# Nanobody design against a SleB domain protein

The target is a cell wall hydrolase SleB domain-containing protein from Alphaproteobacteria, possibly represented here by a single domain. The binder is a 117-residue nanobody, numbered sequentially rather than by an antibody scheme. All structures and binding effects here are computed, not measured, and may be mistaken.

Target sequence: MRVAKSKLQTAACIAAMALILTGCSMSGRHSELECMERAMYFESNRSSRDGMIAVGSVVMNRVNSNQFPDSVCGVVGQKGQFAKGILSSKMSSSALPRVQEAARAVLRGERHPLAGGAQFFHQAGYRFPYDNMHYVLVAGGNAFYEKRKSYLVTQPVPPQATEGITGR

Starting nanobody: QVQLVESGGGLVQAGDSLRLSCAASGRTGILLSMGWFRQAPGKERERVASIITFINETDYADSVKGRFTISRDNAKRTLYLQMNTLKPEDTAVYYCAAETSSGTYYWGQGTQVTVSS

A model of the two together, with the target as the first chain:
């Protein structure tokens, strides 16, 4: 995830790479909601609700795992895991209301029906030689996967991209 | 991984107020929601009020809307239920509950609330 996501989000989110003062209205902290919004905003195609809900599903799968921080902001802020500047860059796109809706939905419990236990994703279209990648979903320009022992991998190739499953 | 301890129950008269507290400990960052449930003798446990922990959105059973208020103290990891204008029908054991996003529930031991005429 780290390597591919950095490259993918840089290419897919060129406008987001412009470092903008975050106008942090928080007291030097982001709310859990804002951290979820930022993950969706900077990591996915903001026209794809499926992609945003899938990113949020990954974030929450990590929160629920002992292998990752136990807060949304902790997961999203992990060094090298998400887009550079994810907690500081400006969110100025007209897509922001859609991002805000999706983030609230995930924090209320919505998950992408196909995301399963996925804790990782990378830019769709890239191929990696690892044998521990069990793919579950391609949405919003990302391929989502679980890391599994190689003999438990039954979907080693990303499936066809799917949109519209989250009904929006 | 999460422990919930209720307090604040007791015997009161109709029209009185009571505030329940639920102290949460352990790995509380994984909680999606918290809430209060109650079970009267011979009845099934029912949800009274709930709050989505990440965004503080609340929901109430119709029977308590306008009378009960759920809230959290973020710093103390404590959930509250302010119960105003109590009625004999509110008599029950009240349970604090918390849910993870994976669907796992944690329950407290319960605290008795008895409302006499």
């Amino acid at each position: 995830m780290r390597v591919a996501k950095s490259k993918l989000q840089t290419a897919a989110c060129i406008a987001a790479m412009a470092l903008i003062l975050t106008g942090c209205s928080m007291s030097g902290r982001h709310s859990e909601l804002e951290c979820m919004e930022r993950a969706m905003y900077f990591e996915s195609n903001r026209s794809s609700r499926d992609g945003m809900i899938a990113v949020g599903s990954v974030v929450m799968n990590r929160v629920n795992s002992n292998q990752f921080p136990d807060s949304v902001c902790g997961v999203v802020g992990q060094k090298g895991q998400f887009a550079k500047g994810i907690l500081s860059s400006k969110m100025s796109s007209s897509a922001l209301p859609r991002v805000q809706e999706a983030a609230r939905a995930v924090l209320r419990g919505e998950r992408h029906p196909l995301a399963g236990g996925a804790q990782f994703f990378h830019q769709a279209g890239y191929r990696f030689p690892y044998d521990n990648m069990h793919y579950v979903l391609v949405a919003g320009g990302n391929a989502f996967y679980e890391k599994r022992k190689s003999y438990l991998v039954t979907q080693p190739v990303p499936p066809q991209a799917t949109e519209g499953i989250t009904g929006r | 991984q999460v422990q919930l301890v209720e307090s604040g129950g007791g015997l009161v008269q109709a029209g009185d107020s009571l505030r329940l507290s639920c102290a949460a400990s352990g790995r509380t960052g994984i909680l999606l929601s918290m809430g209060w449930f109650r079970q009267a003798p011979g009845k099934e446990r029912e949800r009274v009020a709930s709050i989505i922990t990440f965004i503080n959105e609340t929901d109430y059973a119709d029977s308590v809307k306008g009378r009960f208020t759920i809230s959290r103290d973020n710093a103390k990891r404590t959930l509250y239920l302010q119960m105003n204008t109590l009625k004999p029908e509110d008599t029950a054991v009240y349970y604090c509950a918390a849910e993870t996003s994976s669907g796992t529930y944690y329950w407290g031991q319960g605290t008795q609330v008895t409302v006499s005429s």

The starting design uses all three CDR loops. In CDR1, Arg27 hydrogen-bonds to the backbone of target Val63, Ser65 and Phe68 and forms a salt bridge with Asp70, while Leu32 rests on target Arg108 and Gly109. In CDR2, Phe54 lies against target Glu32, Met60, Val72 and Leu107, Ile55 meets target Leu33 and Leu107, and Glu57 pairs with target Arg108. From CDR3, Ser101 hydrogen-bonds to target Asn64 and Arg111.

Each candidate is made from the best design so far and compared with it.

## CDR1 and the Asp70 loop

The first candidate, G29P, is a poorer predicted binder and is dropped. Binder Gly29 only grazes target Val63 and Asp70, yet with proline no reliable pose emerges. Proline restricts the backbone, so the cost may lie in the shape of the loop.

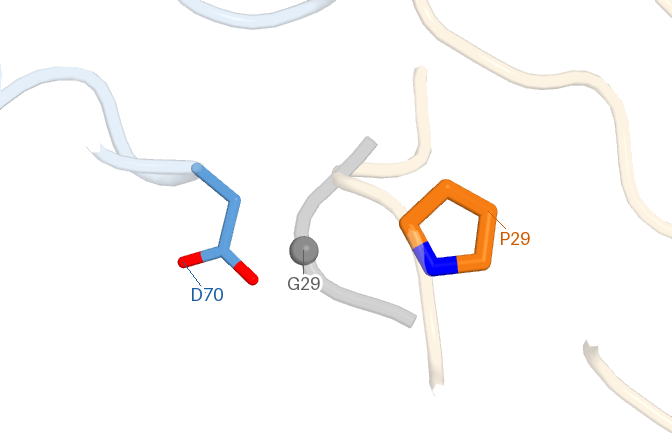
G29P laid onto the earlier pose near target Asp70, with the old side chain gray, the new one orange and target residues blue. Only one of the repeated predictions is pictured each time, with dashes for its possible hydrogen bonds; a bond that most other predictions lack is treated as absent in the text.

With R27I, predicted affinity falls steeply, and the swap is discarded. Isoleucine can supply neither the hydrogen bonds that binder Arg27 donates to the target backbone nor its charge pairing with Asp70. This probably explains why the nanobody finds no convincing placement.

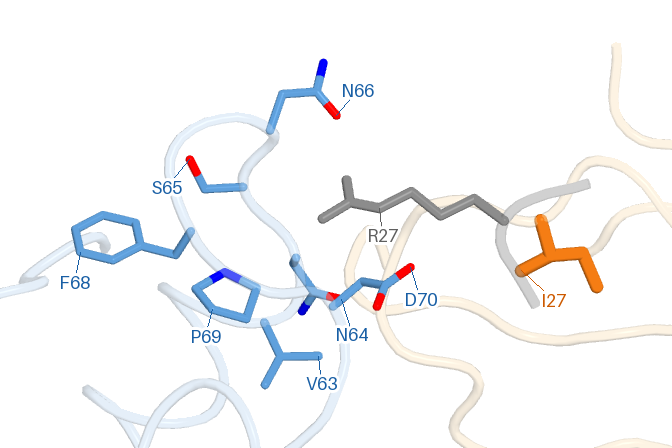
R27I laid onto the earlier pose beside target Val63, Ser65, Phe68 and Asp70.

## CDR2 between Glu32 and Arg108

The next candidate combines I52Y and F54R, and the modelled interaction gets stronger. Binder Ile52 hardly reaches target Leu107 and Arg108, whereas Tyr52 lies against Arg108. Arg54 gives up the phenylalanine's contacts with target Met60 and Val72 but stays against Glu32 and Leu107, adding a salt bridge to Glu32 and a hydrogen bond to the Asp70 backbone. Arginine plausibly suits this partly greasy, partly acidic patch through its hydrocarbon stem and charged tip.

Meanwhile, binder Arg27 loses its bonds to target Val63 and Phe68 and its packing against Asp70. Both swaps are carried forward, though their separate shares of the gain are unknown.

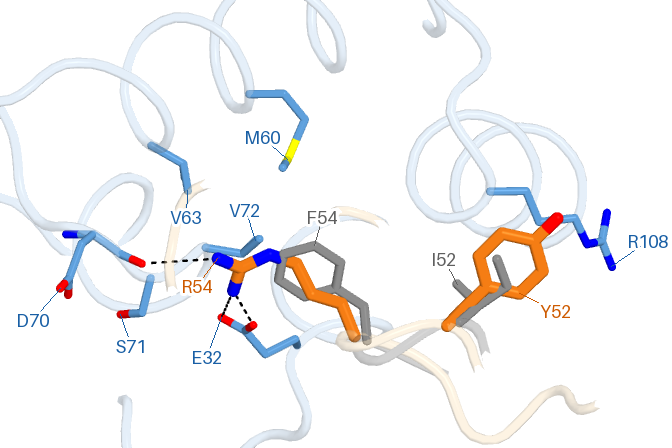
I52Y and F54R with target residues including Glu32, Met60, Asp70, Val72 and Arg108.

Y52N scores far below the best design so far and yields no dependable pose, so tyrosine stays. A short, polar asparagine probably cannot replace the broad face that the ring offers to target Arg108.

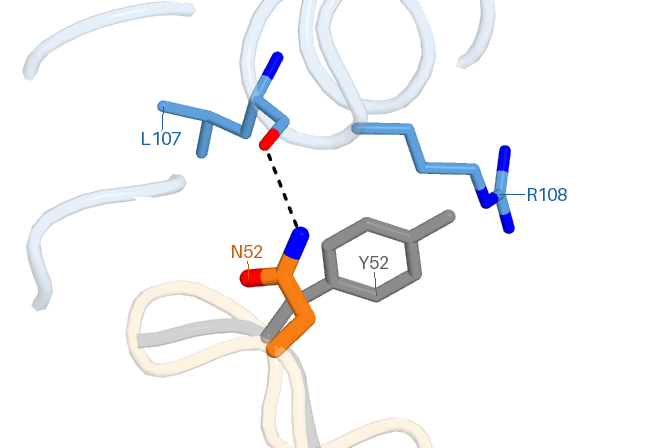
Y52N beside target Leu107 and Arg108.

## CDR1 side chains and backbone

Predicted affinity rises with G29S, which is kept. Where glycine merely brushes target Val63, Asn64 and Asp70, serine settles against Asp70, and binder Ile55 picks up a contact with target Arg104. A small polar side chain seems to fill the space beside the aspartate without proline's backbone constraint.

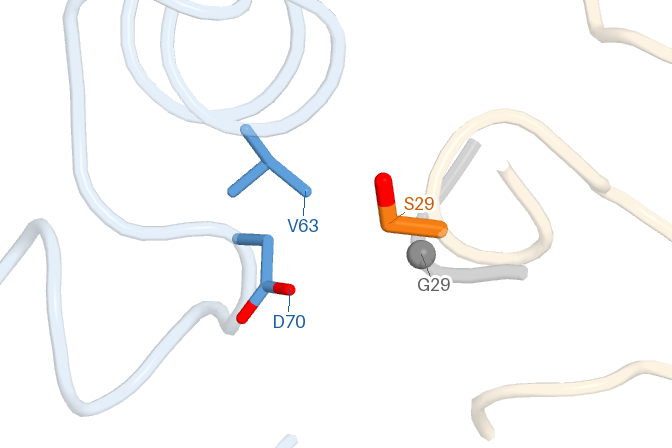
G29S near target Val63 and Asp70.

S33L is predicted to be about neutral and is not adopted. Neither serine nor leucine at binder position 33 touches the target consistently, so the extra hydrophobic bulk has no evident partner. Binder Ile55 loses its contact with target Arg104, at little apparent cost.

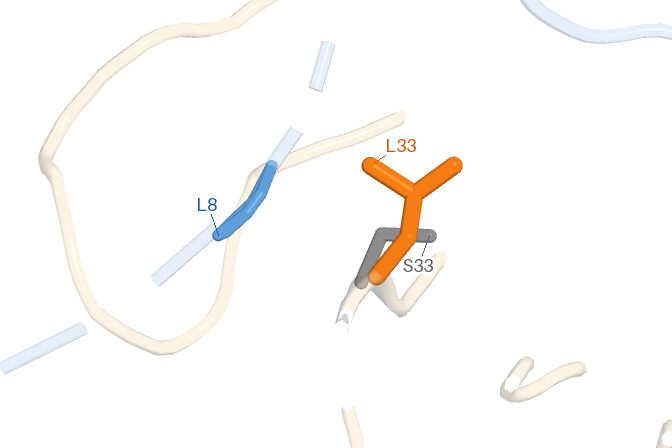
S33L with target Leu8, the old binder laid onto the new pose.

## Charges around Asn64 and Arg108

Together, R27K and Y52E make the modelled interaction much weaker, and both are discarded. By this stage binder Arg27 hydrogen-bonds to the backbone of target Asn64, and lysine keeps its charge but lacks its forked hydrogen-bonding group. Glutamate might pair with target Arg108, but it removes the ring lying there. No credible pose results, and either swap could be responsible.

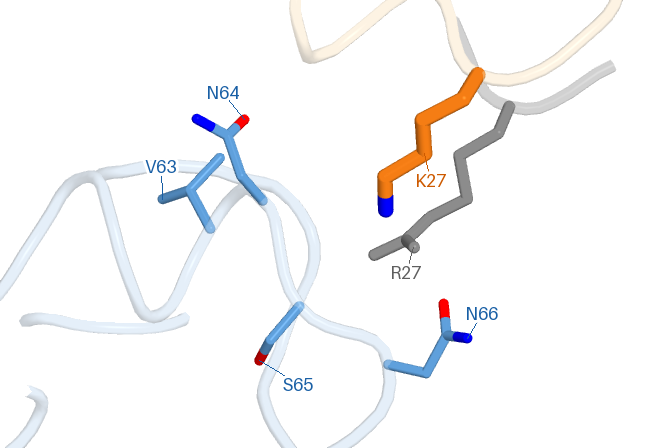
The R27K swap beside target Val63, Asn64, Ser65 and Asn66.

Y52R alone gives a far poorer predicted binder, with no settled pose, and is rejected. It replaces the ring against target Arg108 with a like charge, which may add repulsion to the lost packing.

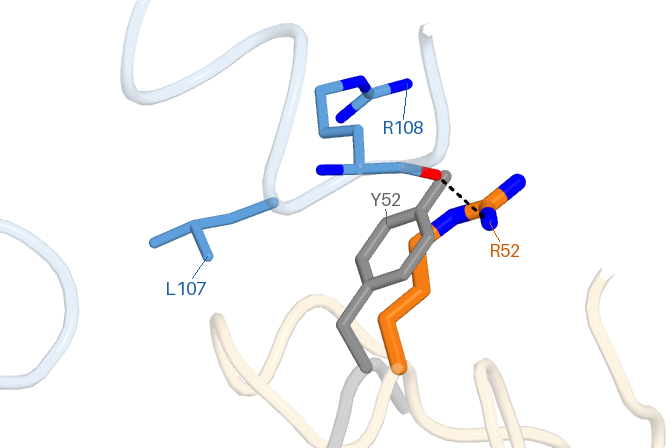
Y52R next to target Leu107 and Arg108.

The candidate carrying E57Y also scores far below the best design so far and cannot be placed reliably. Tyrosine removes the salt bridge from binder Glu57 to target Arg108. That arginine appears to welcome a ring from position 52 but an acid from position 57, so Glu57 remains.

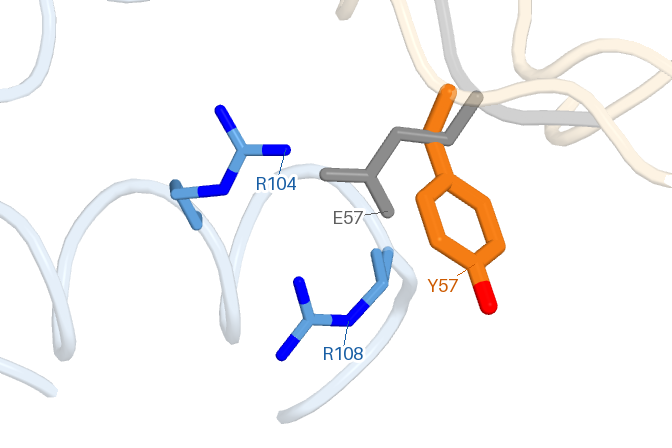
E57Y near target Arg104 and Arg108.

## CDR3 and the Met60 helix

With S101I, predicted affinity rises sharply. Binder Ser101, hydrogen-bonded at the start, now only skims target Asn64 and Arg111. Isoleucine nestles against Met60, Val63 and Asn64, probably burying a largely hydrophobic helix surface that serine leaves uncovered.

Binder Arg27 also gains a hydrogen bond to target Asn66. Several contacts lapse: binder Ile30 with target Asn64, binder Arg54 with the target Asp70 backbone, and binder Ile55 with target Arg104. This candidate becomes the best design so far.

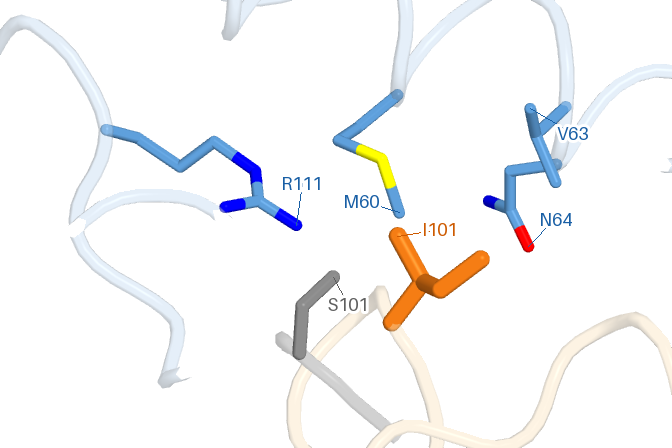
S101I with target Met60, Val63, Asn64 and Arg111.

## CDR1 and CDR2 along the Leu107 and Asp70 surfaces

The pair Y52W and I55R is predicted to be strongly deleterious and is dropped, with no trustworthy pose. Tryptophan enlarges the ring beside target Arg108, while arginine puts a charge where binder Ile55 meets target Leu33 and Leu107. Crowding and a chemical mismatch are both plausible, but this candidate cannot separate them.

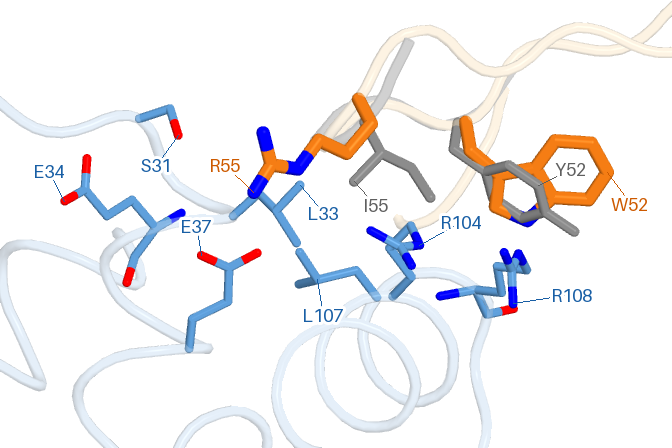
Y52W and I55R laid onto the earlier pose, with target residues including Leu33, Arg104, Leu107 and Arg108.

S29P weakens the modelled interaction greatly, so serine stays. Proline loses the contact with target Asp70 and forms no lasting replacement. Binder Arg27 loses its hydrogen bonds to target Asn64 and Asn66, and binder Arg54 no longer packs against target Glu32. New contacts from binder Ile30 to target Val63 and Asp70, and from binder Ile55 to target Arg108, do not compensate. As with G29P, a distorted CDR1 is a likely cause.

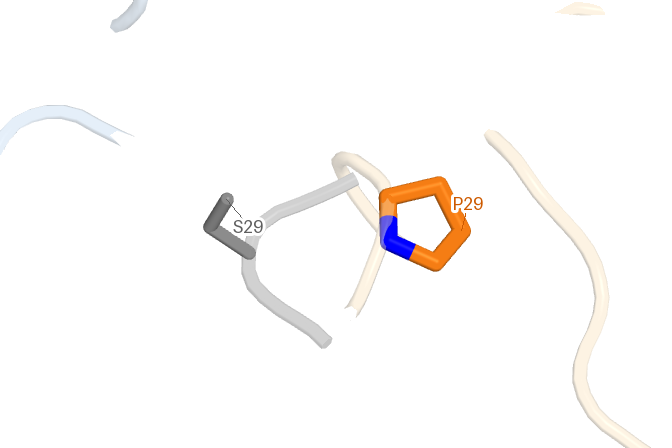
S29P with the old binder laid onto the new pose and no target residue near enough to draw.

Combining R27H and I55Y sends predicted affinity far down, and neither is kept. Histidine is shorter than arginine and may not reach target Asn64 and Asn66, while tyrosine may be too bulky between target Leu33 and Leu107. Without a clear pose or either swap alone, the cause stays open.

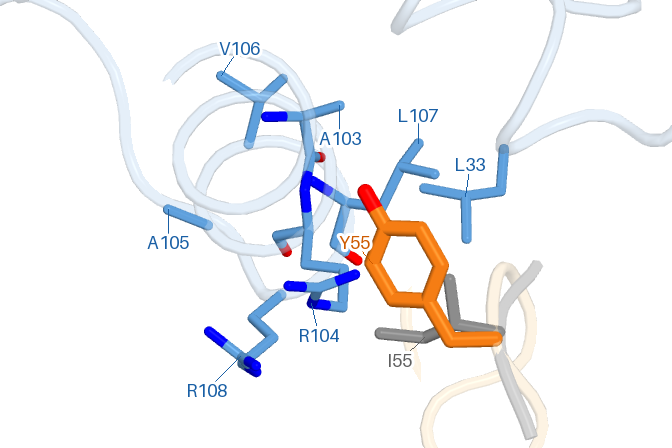
The I55Y swap laid onto the earlier pose, near target Leu33, Arg104, Leu107 and Arg108.

## CDR2 at Arg108

E57P scores below the best design so far and is set aside. The salt bridge to target Arg108 disappears, and proline makes no persistent contact, although binder Ile55 now leans on that arginine. Like E57Y, this suggests that the negative charge matters.

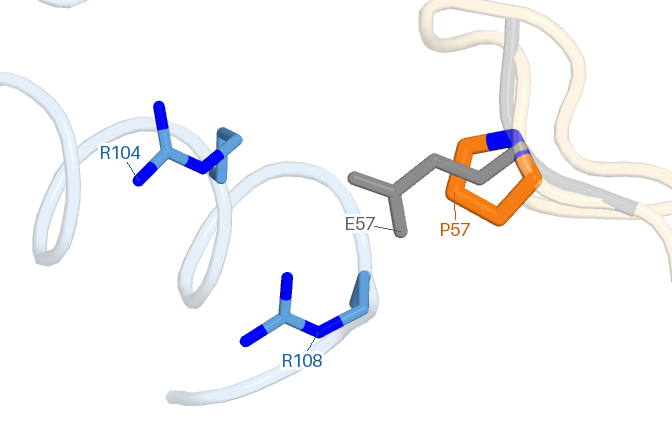
E57P near target Arg104 and Arg108.

Y52F leaves predicted affinity essentially unchanged, and tyrosine is retained. Phenylalanine lies against target Arg108 just as tyrosine does, which suggests that the ring matters and the hydroxyl adds little.

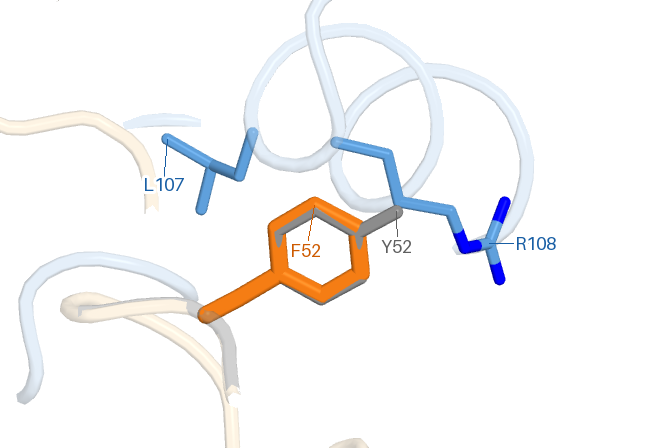
Y52F beside target Leu107 and Arg108.

## The resulting design

The best design overall carries G29S, I52Y, F54R and S101I. It is a far better predicted binder than the start, with a confidently modelled interface.

Final nanobody: QVQLVESGGGLVQAGDSLRLSCAASGRTSILLSMGWFRQAPGKERERVASIYTRINETDYADSVKGRFTISRDNAKRTLYLQMNTLKPEDTAVYYCAAETISGTYYWGQGTQVTVSS

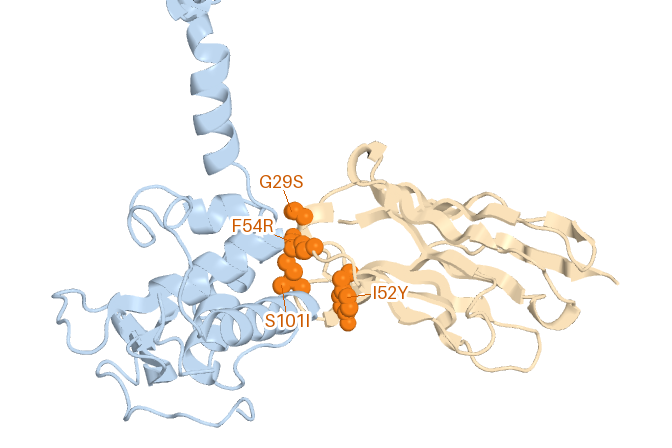
The whole final complex, target pale blue and binder pale orange, with side chains that differ from the start as orange spheres.

## What the target wants

Around target Arg108, the predictions favor a tyrosine or phenylalanine ring at binder position 52 and glutamate at 57, with binder Leu32 alongside. They favor hydrophobic isoleucine at 101 against target Met60, Val63 and Asn64. In CDR1, they favor arginine at 27, hydrogen-bonding to target Asn64 and Asn66, and a small serine at 29 beside target Asp70. Binder Arg54 at target Glu32 and binder Ile55 against target Leu33 and Leu107 complete the interface, though neither position is varied alone.

The predictions disfavor proline at 29, isoleucine at 27, asparagine or arginine at 52, and replacing the acid at 57 with tyrosine or proline. Lysine or histidine at 27, glutamate or tryptophan at 52, and arginine or tyrosine at 55 appear only in poorly scoring pairs, so they warrant caution without individual blame.